An aspartate flanked by two phenylalanines marks this site on the target, a bacterial PIN domain-containing protein. It sits in an acidic loop, beside helices that offer leucines and further charged side chains.

Target sequence: MPSSRLLLDTNVLLASLLSPDRLPKTTQTILTDPNHTILFSAVSLWEIAIKSSLRRPDFDFEPQDIYQLAQETGFTELPMESIHTFLLASLPWHHKDPFDRLLVAQAVTLPSRLLTTDAALVPYSPLVDCIAWES

Starting nanobody (VHH) sequence: QLQLVESGGGLVQAGGSMRLSCAASGTGIIVLMGWHRQAPGKQRELVARIGPGTISYDDSVKGRFTISRDNTKNTVYLQMNSLKVEDTAVYYCAAVGKPSGSGPLSYRRYWGQGTQVTVSS

Modelled complex:
């Protein structure tokens, strides 16, 4: 494909926007390459809204902050649409987090690659790219 | 590059008021500013933040503290009224921003040095 689409899971999205040095340099190069379209999902914004509402001591971001940072960084929003849910009932139960399952379903449906740090998502599709954090 | 400089802390009697200031120096774009605090033996916690379109407060300070921002000076303020002994902590300014003209993946979180606020009974 002339350009590739990469969907970020929530943790990779947050690292990209707030602490990009945590990502491997090869990943940073991919995320800044203009031949790629880097997607962030409304599903991740929903997850962020839940974490913010639970007032975890280590989490102080509102979804509006992440949305603006993502746009300033040049990432493209992927809205949630009904067709992104059609696959969910048939996904195997390798992983139980509903946000991650929906992100996988979105990636498979588009299609796009899914960039994640969670190896438990790899069995869902060859489109799942698992990366390690930089130390 | 971007640096945060806090001022305004000190000793105050319970029921009193105090205003903290935090100036961001350097050229850049700042999207989020706020205040956190850390009391002895406790985790750092968010006190107040001001971002695009929203202001948020911790429940323990609502109605007593007010955050505001002067965008022309890249300065955030925390007005603290009706202070309680429980408000005693080191207060840290925080910001998310990037230098002017920098490329993608340039946003970073910045912290100030902290300023001590002590509320005596």
């Amino acid at each position: 494909m002339p350009s590739s689409r990469l969907l970020l899971d929530t943790n990779v999205l947050l690292a990209s926007l707030l602490s990009p040095d945590r990502l491997p340099k090869t990943t940073q190069t991919i995320l800044t390459d203009p031949n790629h379209t880097i997607l962030f999902s409304a599903v991740s914004l929903w997850e962020i809204a839940i974490k913010s509402s639970l007032r975890r001591p280590d989490f102080d971001f509102e979804p509006q902050d992440i949305y603006q940072l993502a746009q300033e960084t040049g990432f493209t929003e992927l809205p949630m649409e009904s067709i992104h849910t059609f696959l969910l009932a048939s996904l195997p139960w390798h992983h139980k987090d509903p946000f991650d399952r929906l992100l996988v379903a979105q990636a498979v449906t588009l299609p796009s690659r899914l960039l994640t740090t969670d190896a438990a998502l790899v069995p869902y599709s060859p489109l799942v790219d698992c990366i390690a954090w930089e130390s | 590059q971007l640096q945060l400089v806090e001022s305004g802390g000190g000793l105050v009697q319970a029921g009193g008021s105090m205003r903290l200031s935090c100036a961001a120096s350097g050229t850049g774009i700042i999207v989020l500013m706020g205040w956190h605090r850390q009391a002895p033996g406790k985790q750092r916690e968010l006190v107040a933040r001001i971002g695009p379109g929203t202001i948020s407060y911790d429940d323990s300070v609502k109605g007593r503290f007010t955050i505001s921002r002067d965008n022309t000076k890249n300065t955030v303020y925390l007005q603290m009224n009706s202070l309680k002994v429980e408000d005693t902590a080191v207060y840290y300014c925080a910001a998310v921003g990037k230098p002017s003209g920098s490329g993608p993946l340039s946003y970073r979180r910045y912290w100030g040095q902290g300023t001590q606020v002590t509320v005596s009974s």

All structures and binding outcomes here are computed, not measured. Numbering is sequential along each chain. Every replacement is in the binder, and each candidate is built on and compared with the working design, the best so far.

## Candidate 1

Q: CDR2 Thr54 touches target Gln64, while CDR3 Leu105 nestles among target Ser16, Pro20, Gln28, Leu31 and Thr32. Would p.Thr54Asn + p.Leu105Ser be considered affinity-maturing?

A: No, predicted affinity erodes sharply, and no reliable pose emerges. Losing leucine's packing is a plausible cause, though the two replacements are not separated.

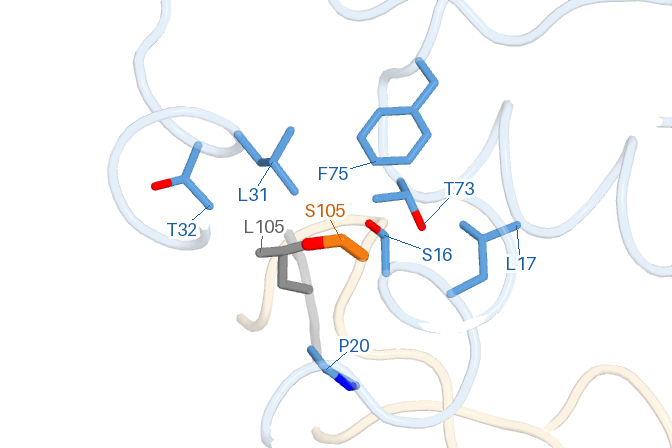
The p.Leu105Ser replacement is overlaid on the earlier pose, old side chain gray and new orange, with target residues including Ser16, Pro20 and Leu31 in blue. Only one of the repeated predictions is pictured each time, with dashes for its possible hydrogen bonds; only those that persist from model to model count as bonds in the text.

## Candidate 2

Q: CDR3 Pro99 has no steady target contact. Does p.Pro99Leu leave binding intact?

A: Yes, and it improves predicted binding, making this the working design. Leu99 makes no steady contact either, but binder Arg109 gains a backbone-to-backbone hydrogen bond with target Leu18, while framework contacts with target Arg55 and Asp60 thin out. Removing proline's constraint may let CDR3 settle better.

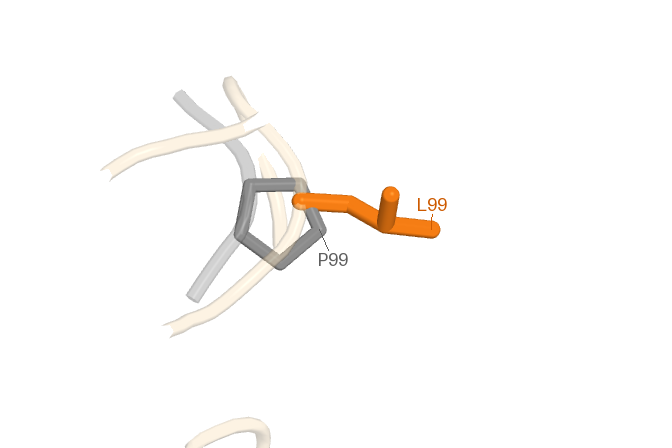
The p.Pro99Leu site has no target residue close enough to draw.

## Candidate 3

Q: CDR3 Tyr107 rests against target Leu69 and hydrogen-bonds to Glu72. What happens to binding with p.Tyr107Leu?

A: It is predicted to fall steeply, with no dependable placement. Leucine remains hydrophobic but lacks the ring and hydroxyl that probably suit this partly greasy, partly acidic helix.

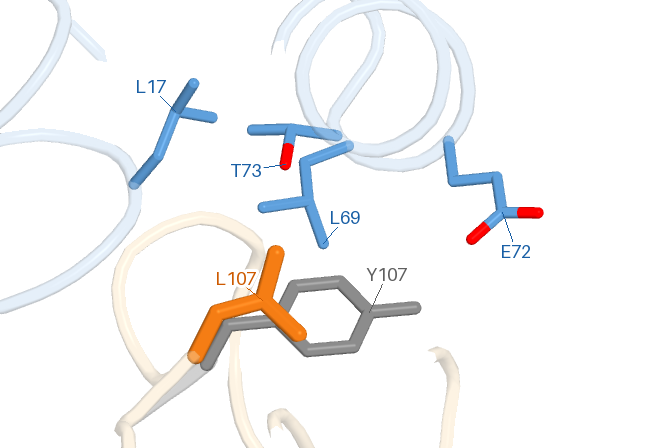
The p.Tyr107Leu site appears with target Leu17, Leu69, Glu72 and Thr73.

## Candidate 4

Q: CDR2 Arg49 touches target Glu62 and forms a salt bridge with Asp65; binder Tyr107 meets target Leu69 and Glu72. Would p.Arg49Pro + p.Tyr107Ile mature affinity?

A: No, modelled affinity drops greatly, and the pose is uncertain. Both side chains lose their polar groups, and proline may also distort the backbone.

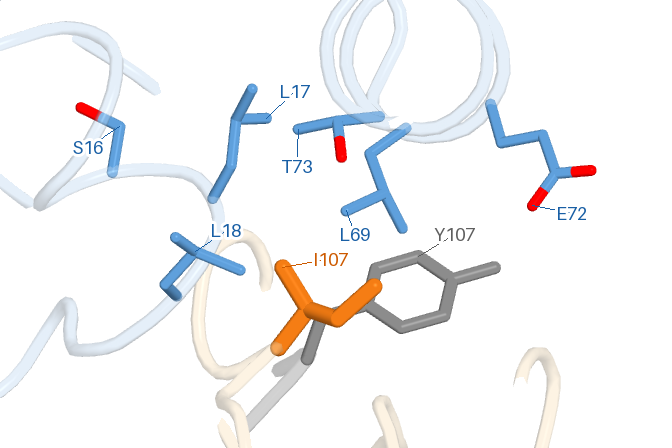
Overlaid on the earlier pose, p.Tyr107Ile appears near target Leu69 and Glu72.

## Candidate 5

Q: Does p.Arg49Tyr, which replaces the salt-bridge partner of target Asp65, leave binding intact?

A: No, it impairs predicted binding. Tyr49 lies against target Phe61, Glu62 and Asp65, hydrogen-bonding to Asp65 and the Glu62 backbone, and the lost framework contacts return. Neutral hydrogen bonds apparently cannot match a positive charge beside these acids.

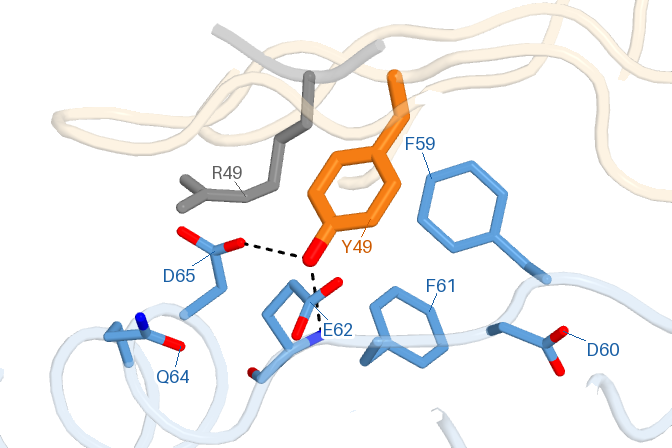
Target Phe61, Glu62 and Asp65 are drawn around p.Arg49Tyr.

## Candidate 6

Q: CDR3 Gly103 has no lasting target contact. What happens to binding in the p.Gly103Ser variant?

A: It is expected to go far down, and the model finds no convincing pose. Contacts do not explain this; glycine may permit a turn that positions binder Pro104 and Leu105.

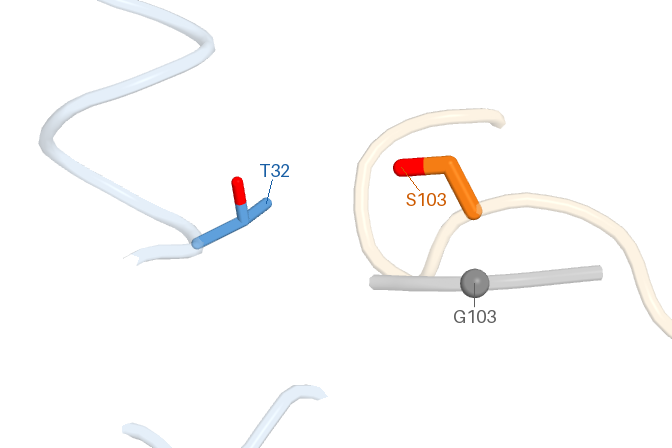
The p.Gly103Ser site is shown with target Thr32.

## Candidate 7

Q: CDR1 Leu32 contacts target Asp65 and Leu69, and binder Arg49 pairs with that same aspartate. Is p.Leu32Lys + p.Arg49Asp affinity-maturing?

A: No, computed affinity erodes badly, leaving no trustworthy pose. Aspartate probably repels the target's acids, while lysine may bury a charge against leucine. Either could be responsible.

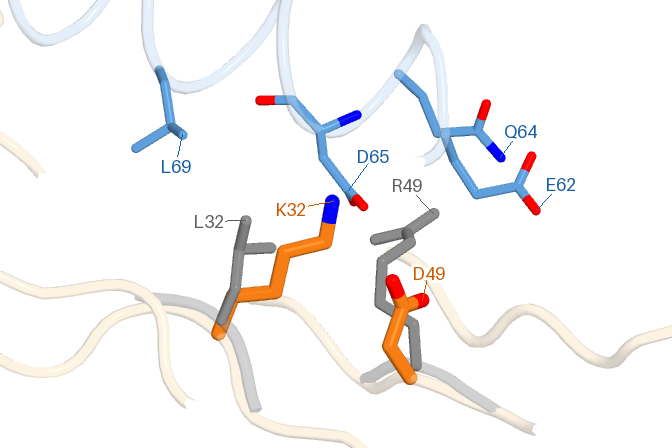
Laid onto the earlier pose, p.Leu32Lys + p.Arg49Asp appears with target Glu62, Asp65 and Leu69.

## Candidate 8

Q: Binder Leu105 occupies the patch around target Pro20 and Leu31. Does p.Leu105Gln leave binding intact?

A: No, it severely impairs predicted binding, and placement becomes unreliable. Glutamine is similar in size but polar, suggesting that this patch needs a hydrophobic partner.

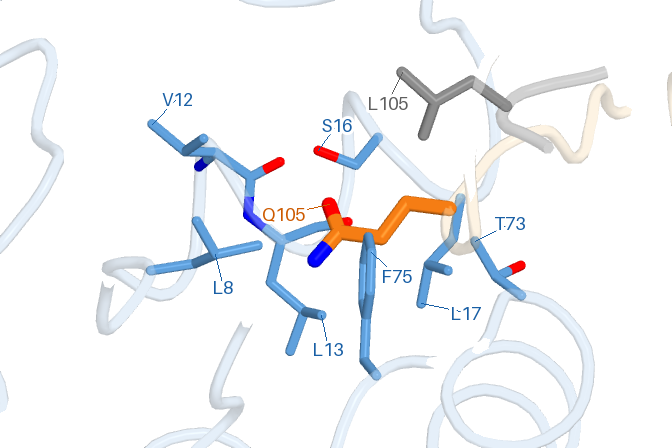
Superimposed on the earlier pose, p.Leu105Gln appears with target Ser16, Leu17 and Phe75.

## Candidate 9

Q: Binder Arg49 pairs with target Asp65; CDR3 Arg108 leans on target Pro20 and pairs with Asp21. What happens to binding with p.Arg49Gly + p.Arg108His?

A: It falls heavily in the prediction, with no settled pose. Losing Arg49's charge probably contributes, given candidate 5; histidine's share is unknown.

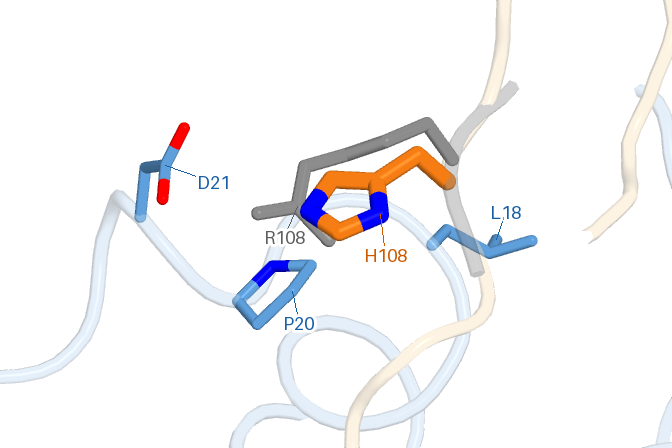
Target Leu18, Pro20 and Asp21 accompany p.Arg108His.

## Candidate 10

Q: CDR2 Ser56 grazes target Glu62 and Gln64, while binder Tyr107 engages target Leu69 and Glu72. Would p.Ser56Asp + p.Tyr107Gln mature affinity?

A: No, predicted affinity is much lower, without a credible pose. The missing aromatic ring, the added acid near target Glu62, or both may explain it.

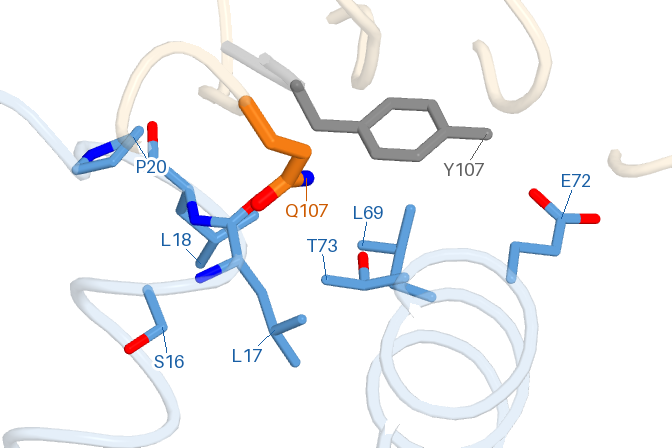
On the earlier pose, p.Tyr107Gln is shown with target Leu69, Glu72 and Thr73.

## Candidate 11

Q: Neither CDR1 Met33 nor CDR3 Gly97 touches the target steadily. Does p.Met33Ala + p.Gly97Val leave binding intact?

A: Yes, and predicted binding improves greatly, so both join the working design. Neither new residue makes steady contact, but binder Arg49 gains a salt bridge with target Glu62, binder Leu46 meets target Asp60, and binder Arg109 hydrogen-bonds to the target's Asp58 backbone. Binder Val96 leaves target Leu69. The pair may reshape the loops from within, though neither can be credited alone.

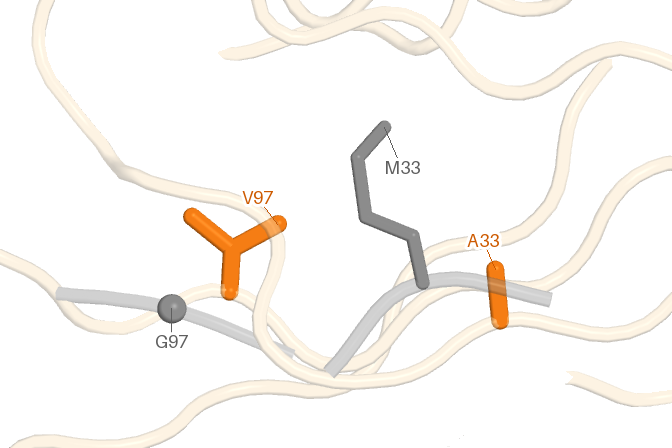
The p.Met33Ala + p.Gly97Val sites have no target residue near enough to draw.

## Candidate 12

Q: CDR3 Val96 sits against target Leu18. What happens to binding with p.Val96Tyr?

A: It is predicted to go down. Tyr96 keeps that contact and hydrogen-bonds to target Asp60, but binder Arg109 and Trp111 lose their packing against target Phe61 and Asp58, respectively. The larger ring may crowd its neighbours.

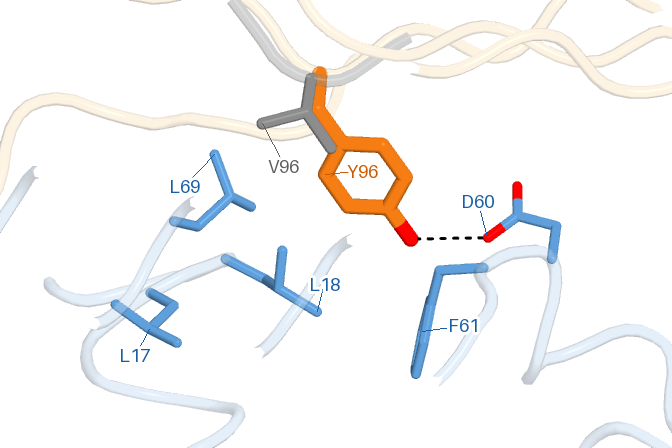
The p.Val96Tyr site appears with target Leu18, Asp60 and Phe61.

## Candidate 13

Q: CDR3 Arg109 touches target Leu18 and Phe61, bonds to the Leu18 and Asp58 backbones, and pairs with Asp60. Would p.Arg109Tyr be considered affinity-maturing?

A: No, predicted affinity stays about flat, and arginine is retained. Tyr109 preserves the packing and the backbone bond to target Leu18, and hydrogen-bonds to Asp60. That apparently suffices, although the charge and some surrounding contacts disappear.

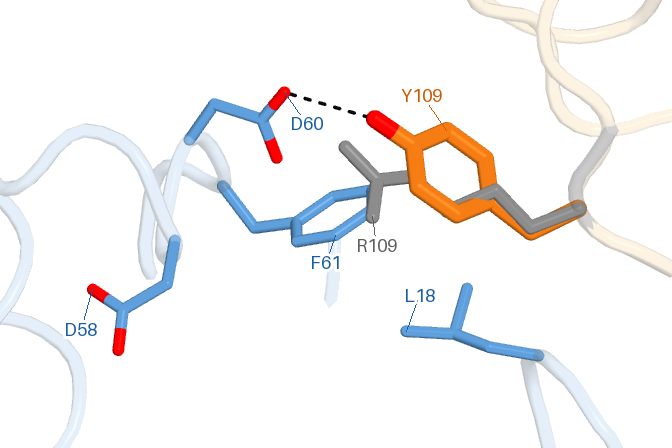
Target Leu18, Asp58, Asp60 and Phe61 surround p.Arg109Tyr.

## Candidate 14

Q: Binder Thr54 lies against target Gln64. Does p.Thr54Ser leave binding intact?

A: Yes, modelled binding is essentially untouched; the working design keeps threonine. Ser54 hydrogen-bonds to target Gln64, while some contacts with target Asp58 lapse. Threonine's methyl group seems dispensable.

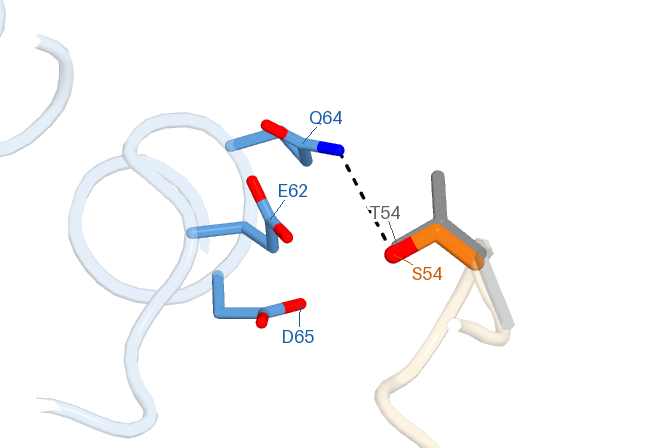
The p.Thr54Ser site is drawn with target Glu62, Gln64 and Asp65.

## Candidate 15

Q: CDR1 Gly34 brushes target Asp60, and binder Arg108 meets target Pro20 and Asp21. What happens to binding with p.Gly34Lys + p.Arg108Gly?

A: It is expected to drop sharply. Lys34 forms a salt bridge with target Asp60, but binder His36 and Leu46 stop packing there, and Gly108 makes no steady contact. Crowding by lysine, loss of arginine or a looser CDR3 could outweigh the new bridge.

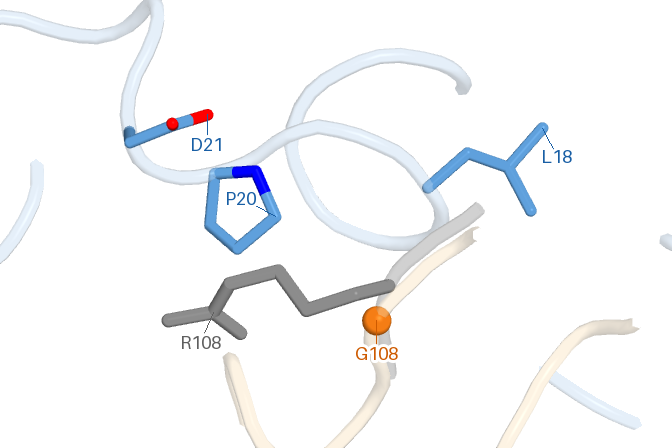
The p.Arg108Gly site appears beside target Leu18, Pro20 and Asp21.

## Candidate 16

Q: Binder Leu105 still contacts target Ser16, Pro20, Gln28, Leu31 and Thr32. Would p.Leu105Ser alone mature affinity?

A: No, it greatly erodes predicted affinity. Ser105 only skims target Ser16 and Pro20. Together with candidate 8, this suggests a need for nonpolar bulk.

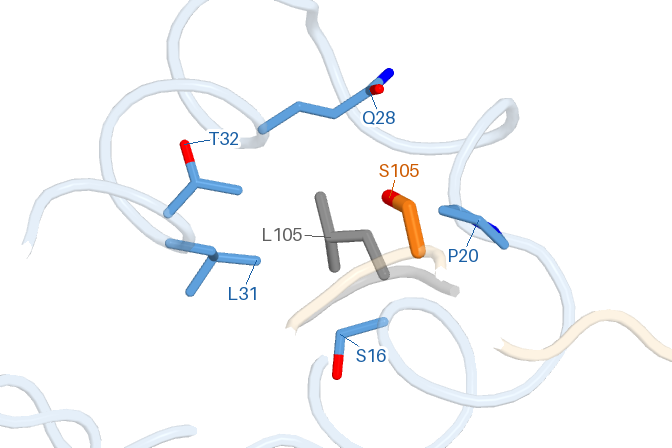
Target Ser16, Pro20, Gln28, Leu31 and Thr32 frame p.Leu105Ser.

## Candidate 17

Q: The binder's own Asp58, in CDR2, lightly touches target Arg55, while binder Arg108 engages target Pro20 and Asp21. Does p.Asp58Tyr + p.Arg108Ser leave binding intact?

A: Yes, predicted binding is about unchanged, and neither replacement is kept. Tyr58 hydrogen-bonds to target Glu62, and Ser108 to the target's Leu18 backbone, while binder Arg49 loses its bridge to target Glu62. The new bonds may offset the losses, or Arg108's salt bridge may matter little.

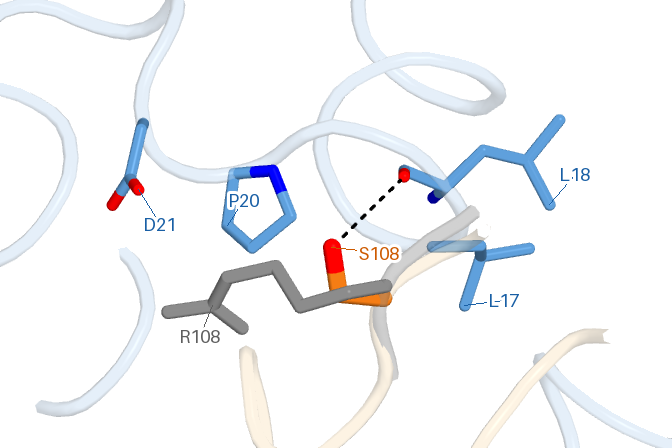
The p.Arg108Ser site is shown with target Leu18, Pro20 and Asp21.

## What the predictions favor

Candidate 11 is the overall best, carrying p.Met33Ala + p.Gly97Val + p.Pro99Leu. Its predicted binding is far better than the start's, with moderate confidence in the modelled interface.

Final sequence: QLQLVESGGGLVQAGGSMRLSCAASGTGIIVLAGWHRQAPGKQRELVARIGPGTISYDDSVKGRFTISRDNTKNTVYLQMNSLKVEDTAVYYCAAVVKLSGSGPLSYRRYWGQGTQVTVSS

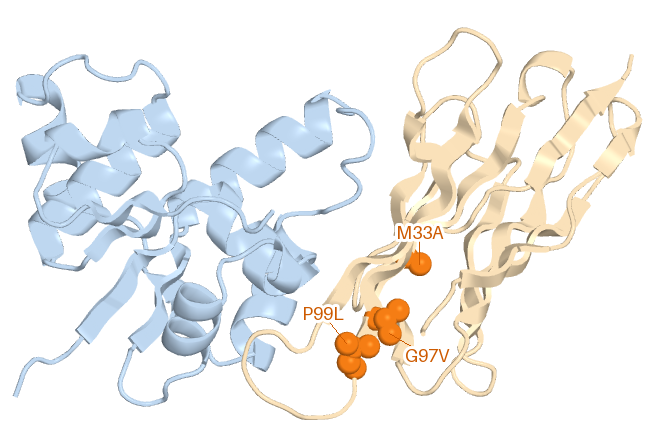
The final complex shows the target in pale blue and the binder in pale orange, with side chains that differ from the start as orange spheres.

Against the target's helices, the predictions favor a bulky hydrophobic residue at binder position 105 and tyrosine at 107. They also favor a positive charge at 49, facing target Glu62 and Asp65. Binder position 109 accepts arginine or tyrosine, both able to pack against target Leu18 and Phe61 while bonding to Asp60. Binder position 54 accepts serine, as does 108 when accompanied by p.Asp58Tyr.

Behind the interface, the favored binder has Leu99 and the Ala33 and Val97 pair, probably for loop shape. The changes predicted to be worth avoiding are polar residues at 105, loss of the tyrosine at 107 or the charge at 49, a side chain at Gly103, and added bulk near target Asp60, at binder position 96 and possibly 34.